How does a small helical protein hold on to a surface that is only partly greasy? The site here, on a resolvase/invertase-type recombinase catalytic domain-containing protein from Actinomyces, sets exposed proline, alanine and leucine beside histidine, asparagine and charged side chains. A binder has to cover the nonpolar parts while giving the polar ones partners that make up for the water they lose.

The target sequence is: MPRTTPTKPAIEDGVIIYTHGQHPAEITQQNAALRRYCQAAGLEVVTEFHDLGQRTNGLDMALRAAEDSCVRYLLTTTWPPTALDAEDALSVSEILDHYHTRLVTVDSQPPQEQPDGSTDDGRRQS

The starting design, a 66-residue minibinder, is: MFDDFDEWDELFDTMTNIFLNILRQDPEDALEYFEALREYFGEDNFRYFLERLAERFEEFFRRLLR

Here is the predicted structure of the unmutated complex.
Amino acid sequence: MPRTTPTKPAIEDGVIIYTHGQHPAEITQQNAALRRYCQAAGLEVVTEFHDLGQRTNGLDMALRAAEDSCVRYLLTTTWPPTALDAEDALSVSEILDHYHTRLVTVDSQPPQEQPDGSTDDGRRQS
Amino acid sequence: MFDDFDEWDELFDTMTNIFLNILRQDPEDALEYFEALREYFGEDNFRYFLERLAERFEEFFRRLLR
């Protein structure tokens, strides 16, 4: 009988939510957007971490949680947080890759605005 | 769109959960978040947030003393 299995085994794929911003309202809005995305995508939120301003303790805890639990994704809205320069952001991405945790930005907006000072012609059109 | 008490309750529940998570991460971060909340929402709304937070602590301790 019903051996057709349109089942999606996303049940074992957990996610960690990470939000960061300069004001509590930003963190609240990011949290709401990420929770909405998880609900729509059928993802289960394992835990959440947050950083205000220049703090990175939430991110450190998220990395530890990814190491300790086999979460599939680390979800955030923008990357990287303002507290991380490009070298640190790459290091975090490499650490997550070693834990088999994929960093995903949900709020599909361009994570970086226009580069300033490096190139001022429109050669970067994507 | 703050319509009813339900929307207020959801907002303050969300903010309370975020604060408690930050407190678990690092108390210094929680203090900065506290000050940012007071500045952003003003004294009356901040007091309401503190009352909701106190309710959560009372419930937590009641469960421990069970």

All the structures here are computed, so read every effect on binding as a prediction rather than a measurement.

At the outset, the binder's first helix lies against the target's Ile27, Thr28 and His50. The loop after it meets the target's Asn57, and the second helix runs from the target's Arg55 past Leu52 to Pro24 and Ala25. Each trial makes replacements in the current lead, initially this design, and is judged against it.

For A36I, the first trial, the predicted binding verdict is unfavorable. The binder's Ala36, in the second helix, rests against the target's Pro24, and with isoleucine there the binder cannot be placed reliably. The gap may be too tight for a branched side chain.

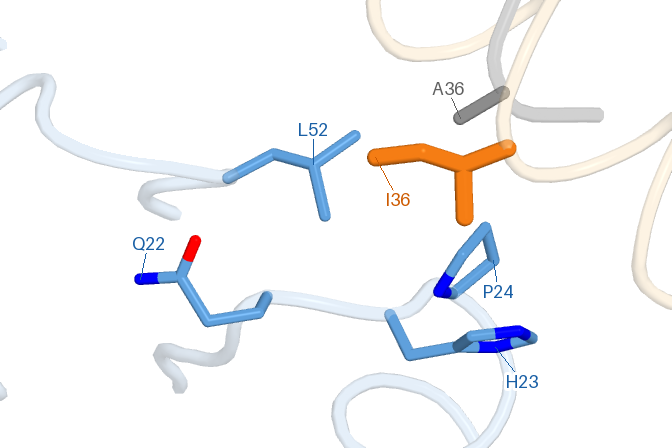
A36I near the target's Pro24 and Leu52, with the old side chain in gray, the new one in orange and target residues in blue. Dashes in these pictures mark polar contacts in a single prediction; the description keeps to bonds found in a majority of the models.

The computed affinity with T14E/Y33W roughly equals that of the current lead. In the first helix, Thr14 only grazes the target, whereas Glu14 hydrogen-bonds to the target's Asn31 and forms a salt bridge with Arg35, though it also nears the like-charged Glu48. In the second helix, Trp33 adds the target's Ile27 to tyrosine's contacts with Pro24 and Leu52. However, the binder's Gln25 loses its hydrogen bond to the target's His50 backbone. Gains and losses may cancel, and the lead stays.

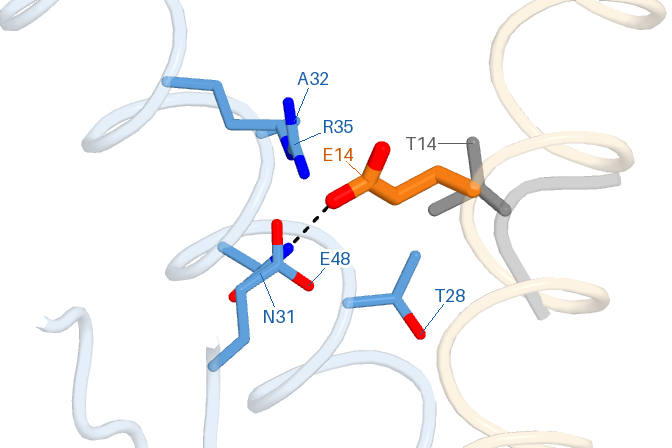
T14E beside the target's Thr28, Asn31, Arg35 and Glu48.

With I22W/A36I in place, the model suggests weaker binding. The binder's Ile22 normally leans on the target's His50, but this variant finds no convincing position. Since A36I is unfavorable alone, the trial says little about tryptophan.

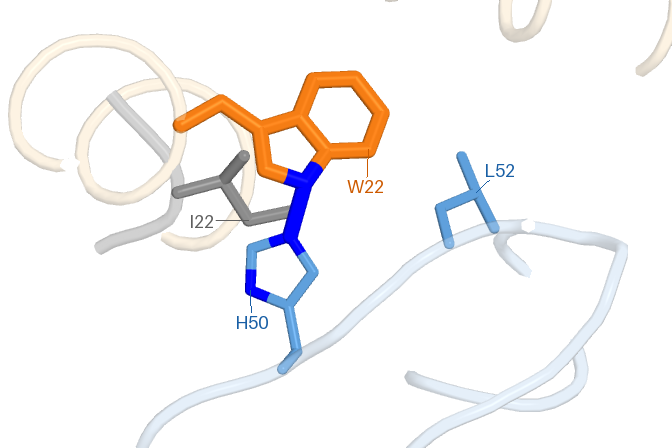
I22W near the target's His50 and Leu52.

With E28P/E32Q, the binder is expected to grip the target less well. Both glutamates, in the second helix, form salt bridges with the target's Arg55, and the variant has no dependable binding arrangement. Lost charge could explain this, as could proline disturbing the helix.

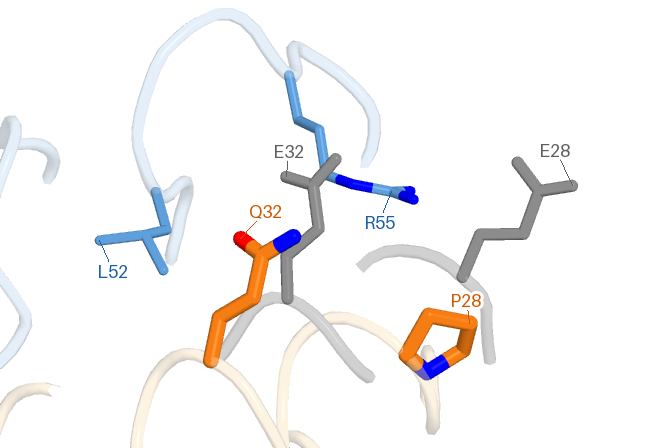
E28P/E32Q with the target's Leu52 and Arg55.

Looking at Q25D, the computed verdict is unfavorable. From the end of the first helix, Gln25 hydrogen-bonds to the target's His50 backbone and touches Gly58 and Met61. With aspartate, the placement becomes uncertain, perhaps because the side chain is shorter and cannot donate a hydrogen bond.

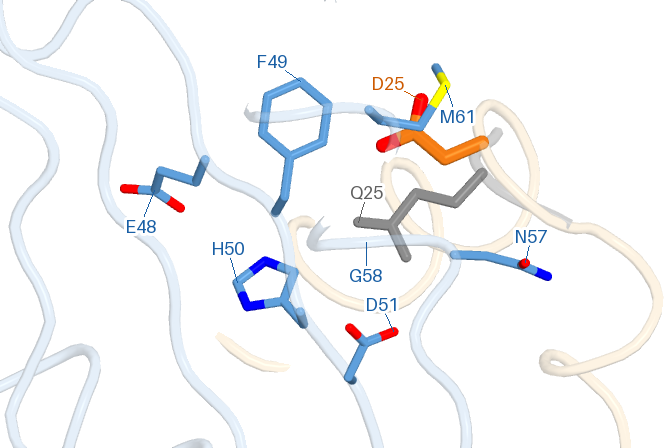
Q25D, laid onto the earlier design's pose, among the target's His50, Asp51, Gly58 and Met61.

The affinity predicted for D9E about matches the current lead's. Neither acid at this first-helix position makes lasting contact with the target. The binder's Tyr40 picks up the target's His23, to no evident benefit, and the replacement is dropped.

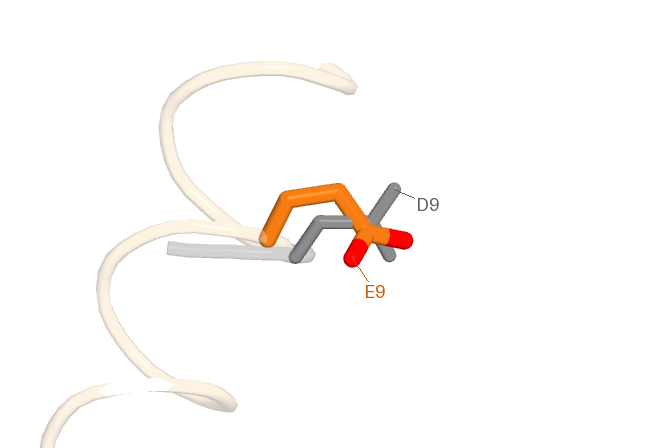
D9E, with no target residue close enough to be drawn.

With Q25K, the binder is predicted to bind worse. Lysine has length and can donate hydrogen bonds, yet no reliable complex emerges to replace glutamine's fit against the target's His50 backbone. As both charges fare worse here, the spot seems to suit a neutral amide.

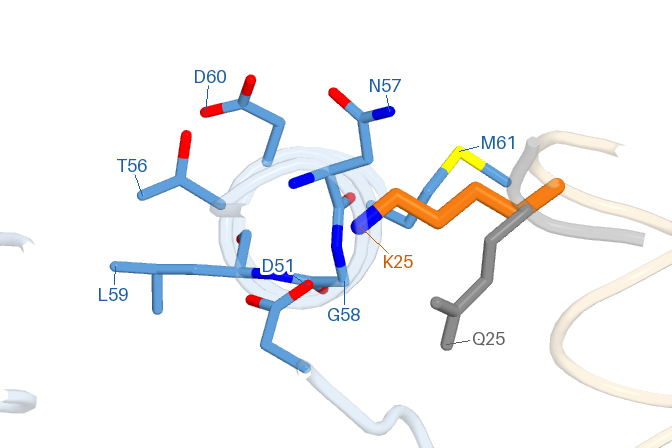
Q25K, laid onto the earlier design's pose, near the target's Asp51, Asn57, Gly58 and Met61.

With Y33F, the modelled grip improves, and this design becomes the current lead. Tyrosine touches the target's Pro24 and Leu52; phenylalanine keeps Pro24, while the binder's Asn21 gains a hydrogen bond to the target's Glu48. Removing the hydroxyl may spare the cost of burying a polar group against a nonpolar patch.

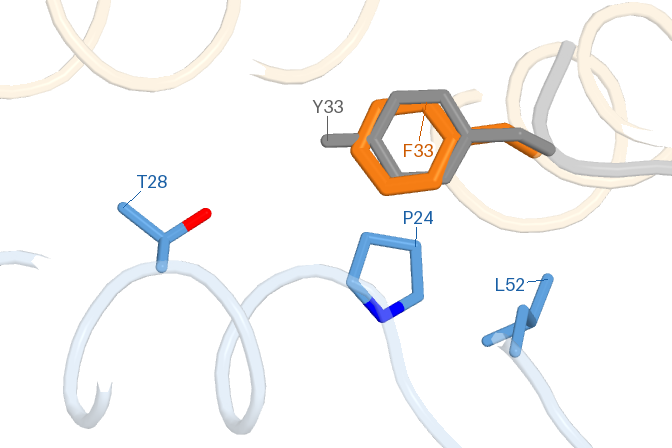
Y33F with the target's Pro24, Thr28 and Leu52.

For I18V, the predicted verdict is neutral. In the first helix, Ile18 touches the target's Ile27, Thr28, Asn31 and His50, while the smaller valine retains Asn31 and His50. The extra reach seems dispensable, but the lead keeps isoleucine for now.

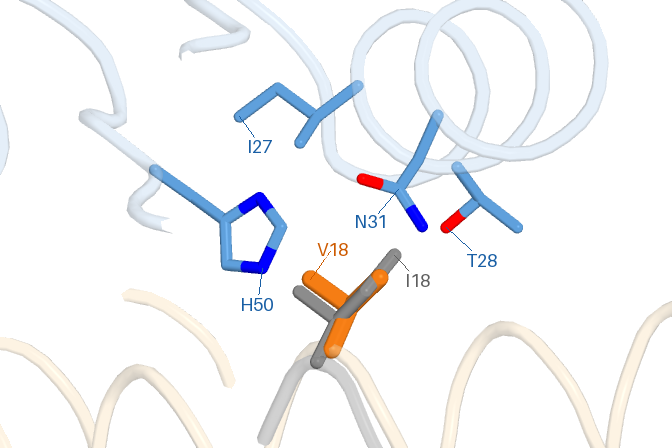
I18V against the target's Ile27, Thr28, Asn31 and His50.

The expected affinity with I18R/Q25W/D29Q trails that of the current lead. Together these put a charge in Ile18's snug seat, swap Gln25's amide for a bulky ring, and neutralize Asp29, which pairs with the target's Arg55 and hydrogen-bonds to Asn57. The model cannot settle on a complex, and any of these changes could be responsible.

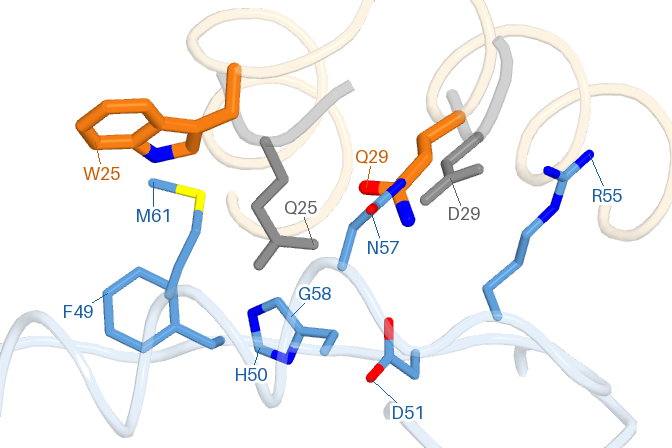
Q25W/D29Q, laid onto the earlier design's pose, near the target's His50, Arg55, Asn57 and Met61.

With I18V/D26K in place, predicted binding is far worse. The binder's loop residue Asp26 normally hydrogen-bonds to the target's Asn57, and the variant lacks a trustworthy placement. Valine alone is neutral in this same lead, so suspicion falls on lysine, which probably breaks that bond and brings positive charge toward the target's Arg55.

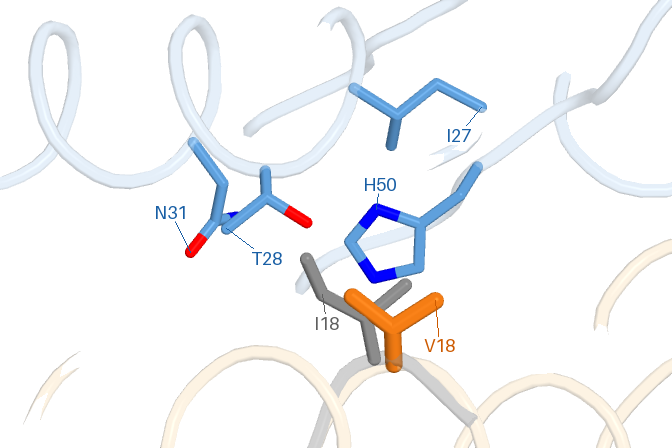
I18V, laid onto the earlier design's pose, with the target's Ile27, Thr28, Asn31 and His50.

With E32V/F33L, the binder is expected to hold the target less tightly. Val32 gives up the salt bridge to the target's Arg55 and touches Pro24 instead, while Leu33 reaches Ile27 and His50 as well as Pro24. The binder shifts, and its first helix loses contacts with the target's Ile27 and Thr28. The new packing apparently does not repay these losses.

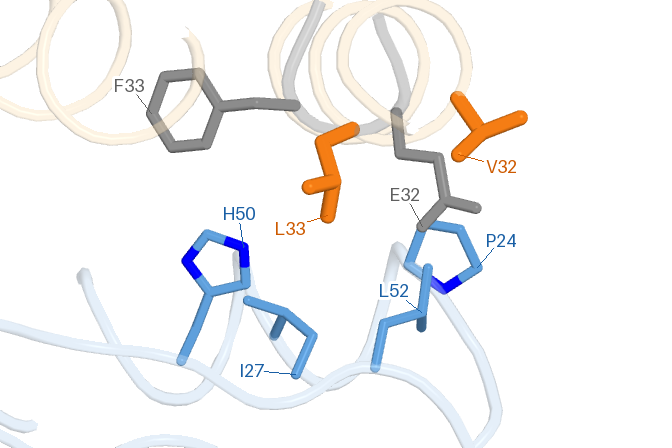
E32V/F33L near the target's Pro24, Ile27, His50 and Leu52, with the old binder laid onto the new pose.

Looking at T14E/I18V, the computed verdict is favorable, and both replacements enter the current lead. Position 14 trades its contact with the target's Thr28 for a salt bridge to Arg35, and Val18 sits against Thr28 and His50. Because valine alone is neutral, the gain plausibly comes from glutamate or from the combination.

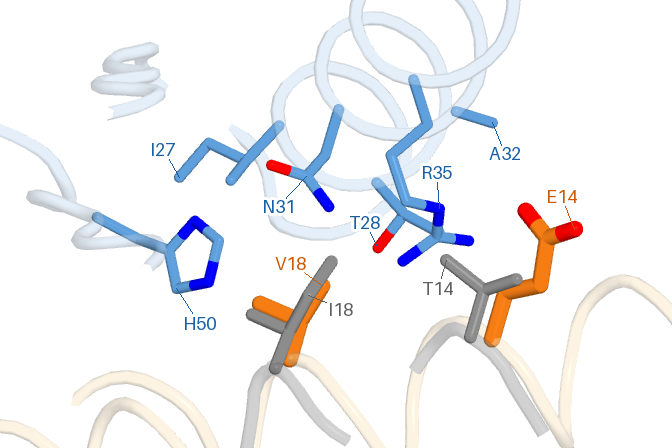
T14E/I18V with the target's Thr28, Asn31, Arg35 and His50.

The predicted affinity with F33W falls far below the current lead's. Phe33 now touches the target's Pro24 and Leu52, and tryptophan adds Ile27. But the binder's Gln25 loses its hydrogen bond to the target's His50 backbone, and Asp29 loses its bond to Asn57. The Gln25 bond also disappears in the otherwise neutral T14E/Y33W trial, so the larger ring may nudge these polar partners out of alignment.

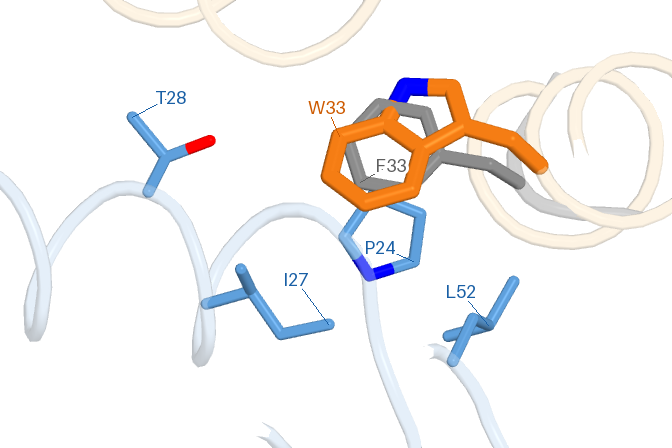
F33W among the target's Pro24, Ile27, Thr28 and Leu52, with the old binder laid onto the new pose.

With I22R/Y40F, the model points to much weaker binding. In the lead, Ile22 lies against the target's His50 and Tyr40 against His23 and Ala25; the variant yields no credible arrangement. Arginine in a packing position is a reasonable suspect, but neither replacement is tested alone.

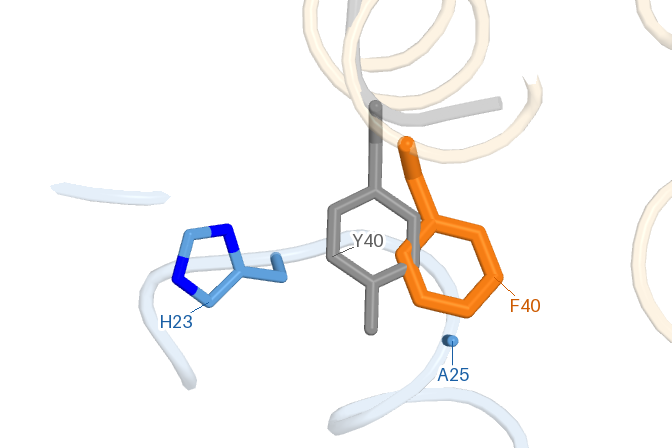
Y40F, laid onto the earlier design's pose, beside the target's His23 and Ala25.

With Y40E, the predicted grip is stronger, making this the current lead. Late in the second helix, glutamate gives up tyrosine's contact with the target's His23, still touches Ala25, and adds a hydrogen bond to that residue's backbone. Ala25 lies near the start of a target helix, where exposed backbone NH groups typically welcome a carboxylate, which may explain the gain.

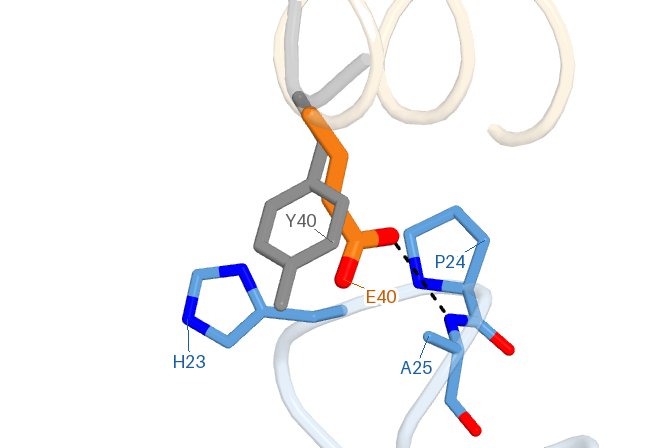
Y40E with the target's His23, Pro24 and Ala25.

For D29Y/E32K/E40V, the computed verdict is strongly unfavorable. The binder loses both acids that pair with the target's Arg55, one becoming positive, along with the carboxylate that bonds to the Ala25 backbone. No reliable complex results. That fits a need for acids along the second helix, without showing which matters most.

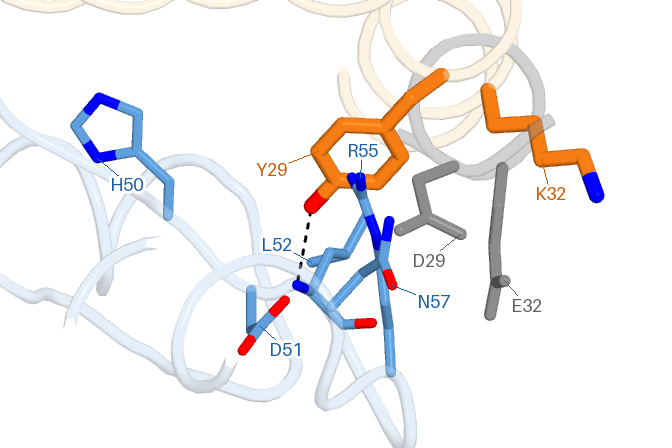
D29Y/E32K near the target's Asp51, Leu52, Arg55 and Asn57.

The modelled affinity with F12I/E14G/E51R exceeds that of the current lead, and all three are carried forward. Binder positions 12, in the first helix, and 51, in the third, have no persistent target contact before or after. Glu14 by now only brushes the target's Thr28, as does glycine, so its earlier salt bridge seems not to be essential. The binder's Leu11 gains contact with the target's Ala25, but the contacts do not really explain the improvement.

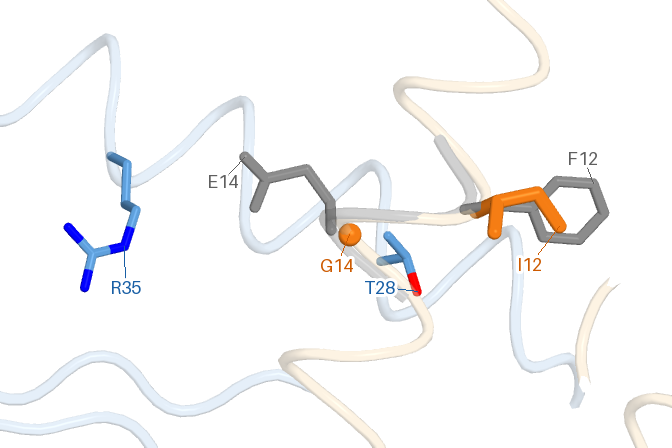
F12I/E14G with the target's Thr28 and Arg35.

With L64I in place, predicted binding is about the same. This third-helix position stays clear of the interface with either side chain, and the lead keeps leucine.

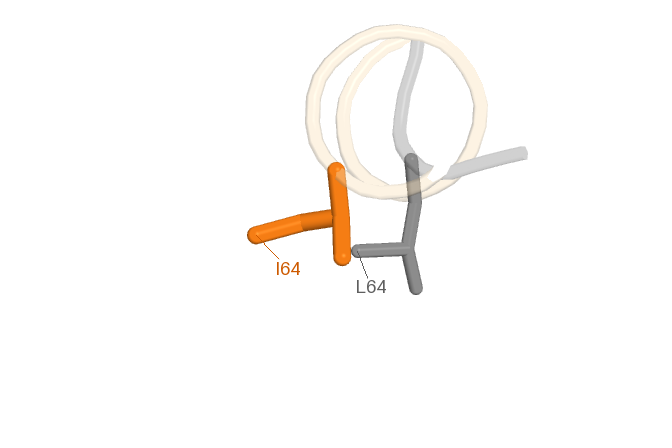
L64I, with no target residue near enough to be drawn.

The best design overall is therefore the lead produced by F12I/E14G/E51R. It differs from the start by F12I/T14G/I18V/Y33F/Y40E/E51R, has a confidently modelled interface, and is predicted to bind far better.

Its sequence is: MFDDFDEWDELIDGMTNVFLNILRQDPEDALEFFEALREEFGEDNFRYFLRRLAERFEEFFRRLLR

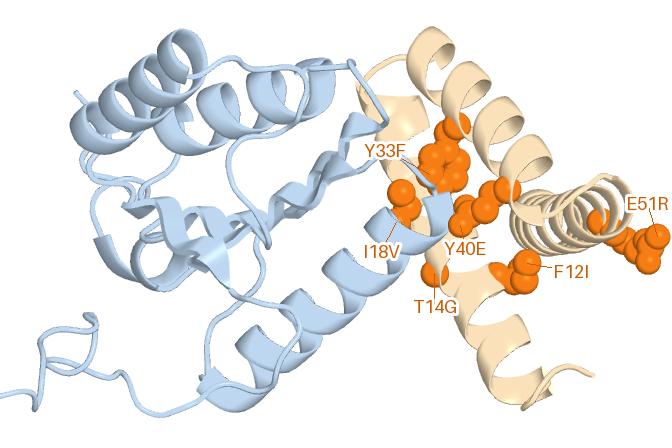
The whole final complex, with the target in pale blue, the binder in pale orange and side chains that differ from the start as orange spheres.

For this target, the predictions favor modestly sized nonpolar side chains framed by well-placed polar ones. The binder's Phe33 and a small Ala36 suit the target's Pro24 and Leu52, with Leu11, Met15, Leu37 and Phe41, none of them varied, extending the cover over Pro24, Ala25 and Thr28. Valine or isoleucine at binder position 18, together with Ile22, supplies the packing against the target's His50.

On the polar side, the favored binder has a neutral Gln25 for the target's His50 backbone, Asp26 for Asn57, and Glu40 for the Ala25 backbone. Asn21, also untested, bonds to the target's Glu48 and His50. The acids Asp29 and Glu32 face the target's Arg55, although the evidence for them comes only from combined replacements.

The predictions argue against a charge at binder position 25, extra bulk at 36, tryptophan in place of Phe33, and neutralizing or reversing the acids around the target's Arg55 and Asn57. Here, touching more of the target is no sure gain, especially when existing hydrogen bonds or salt bridges are lost in the exchange.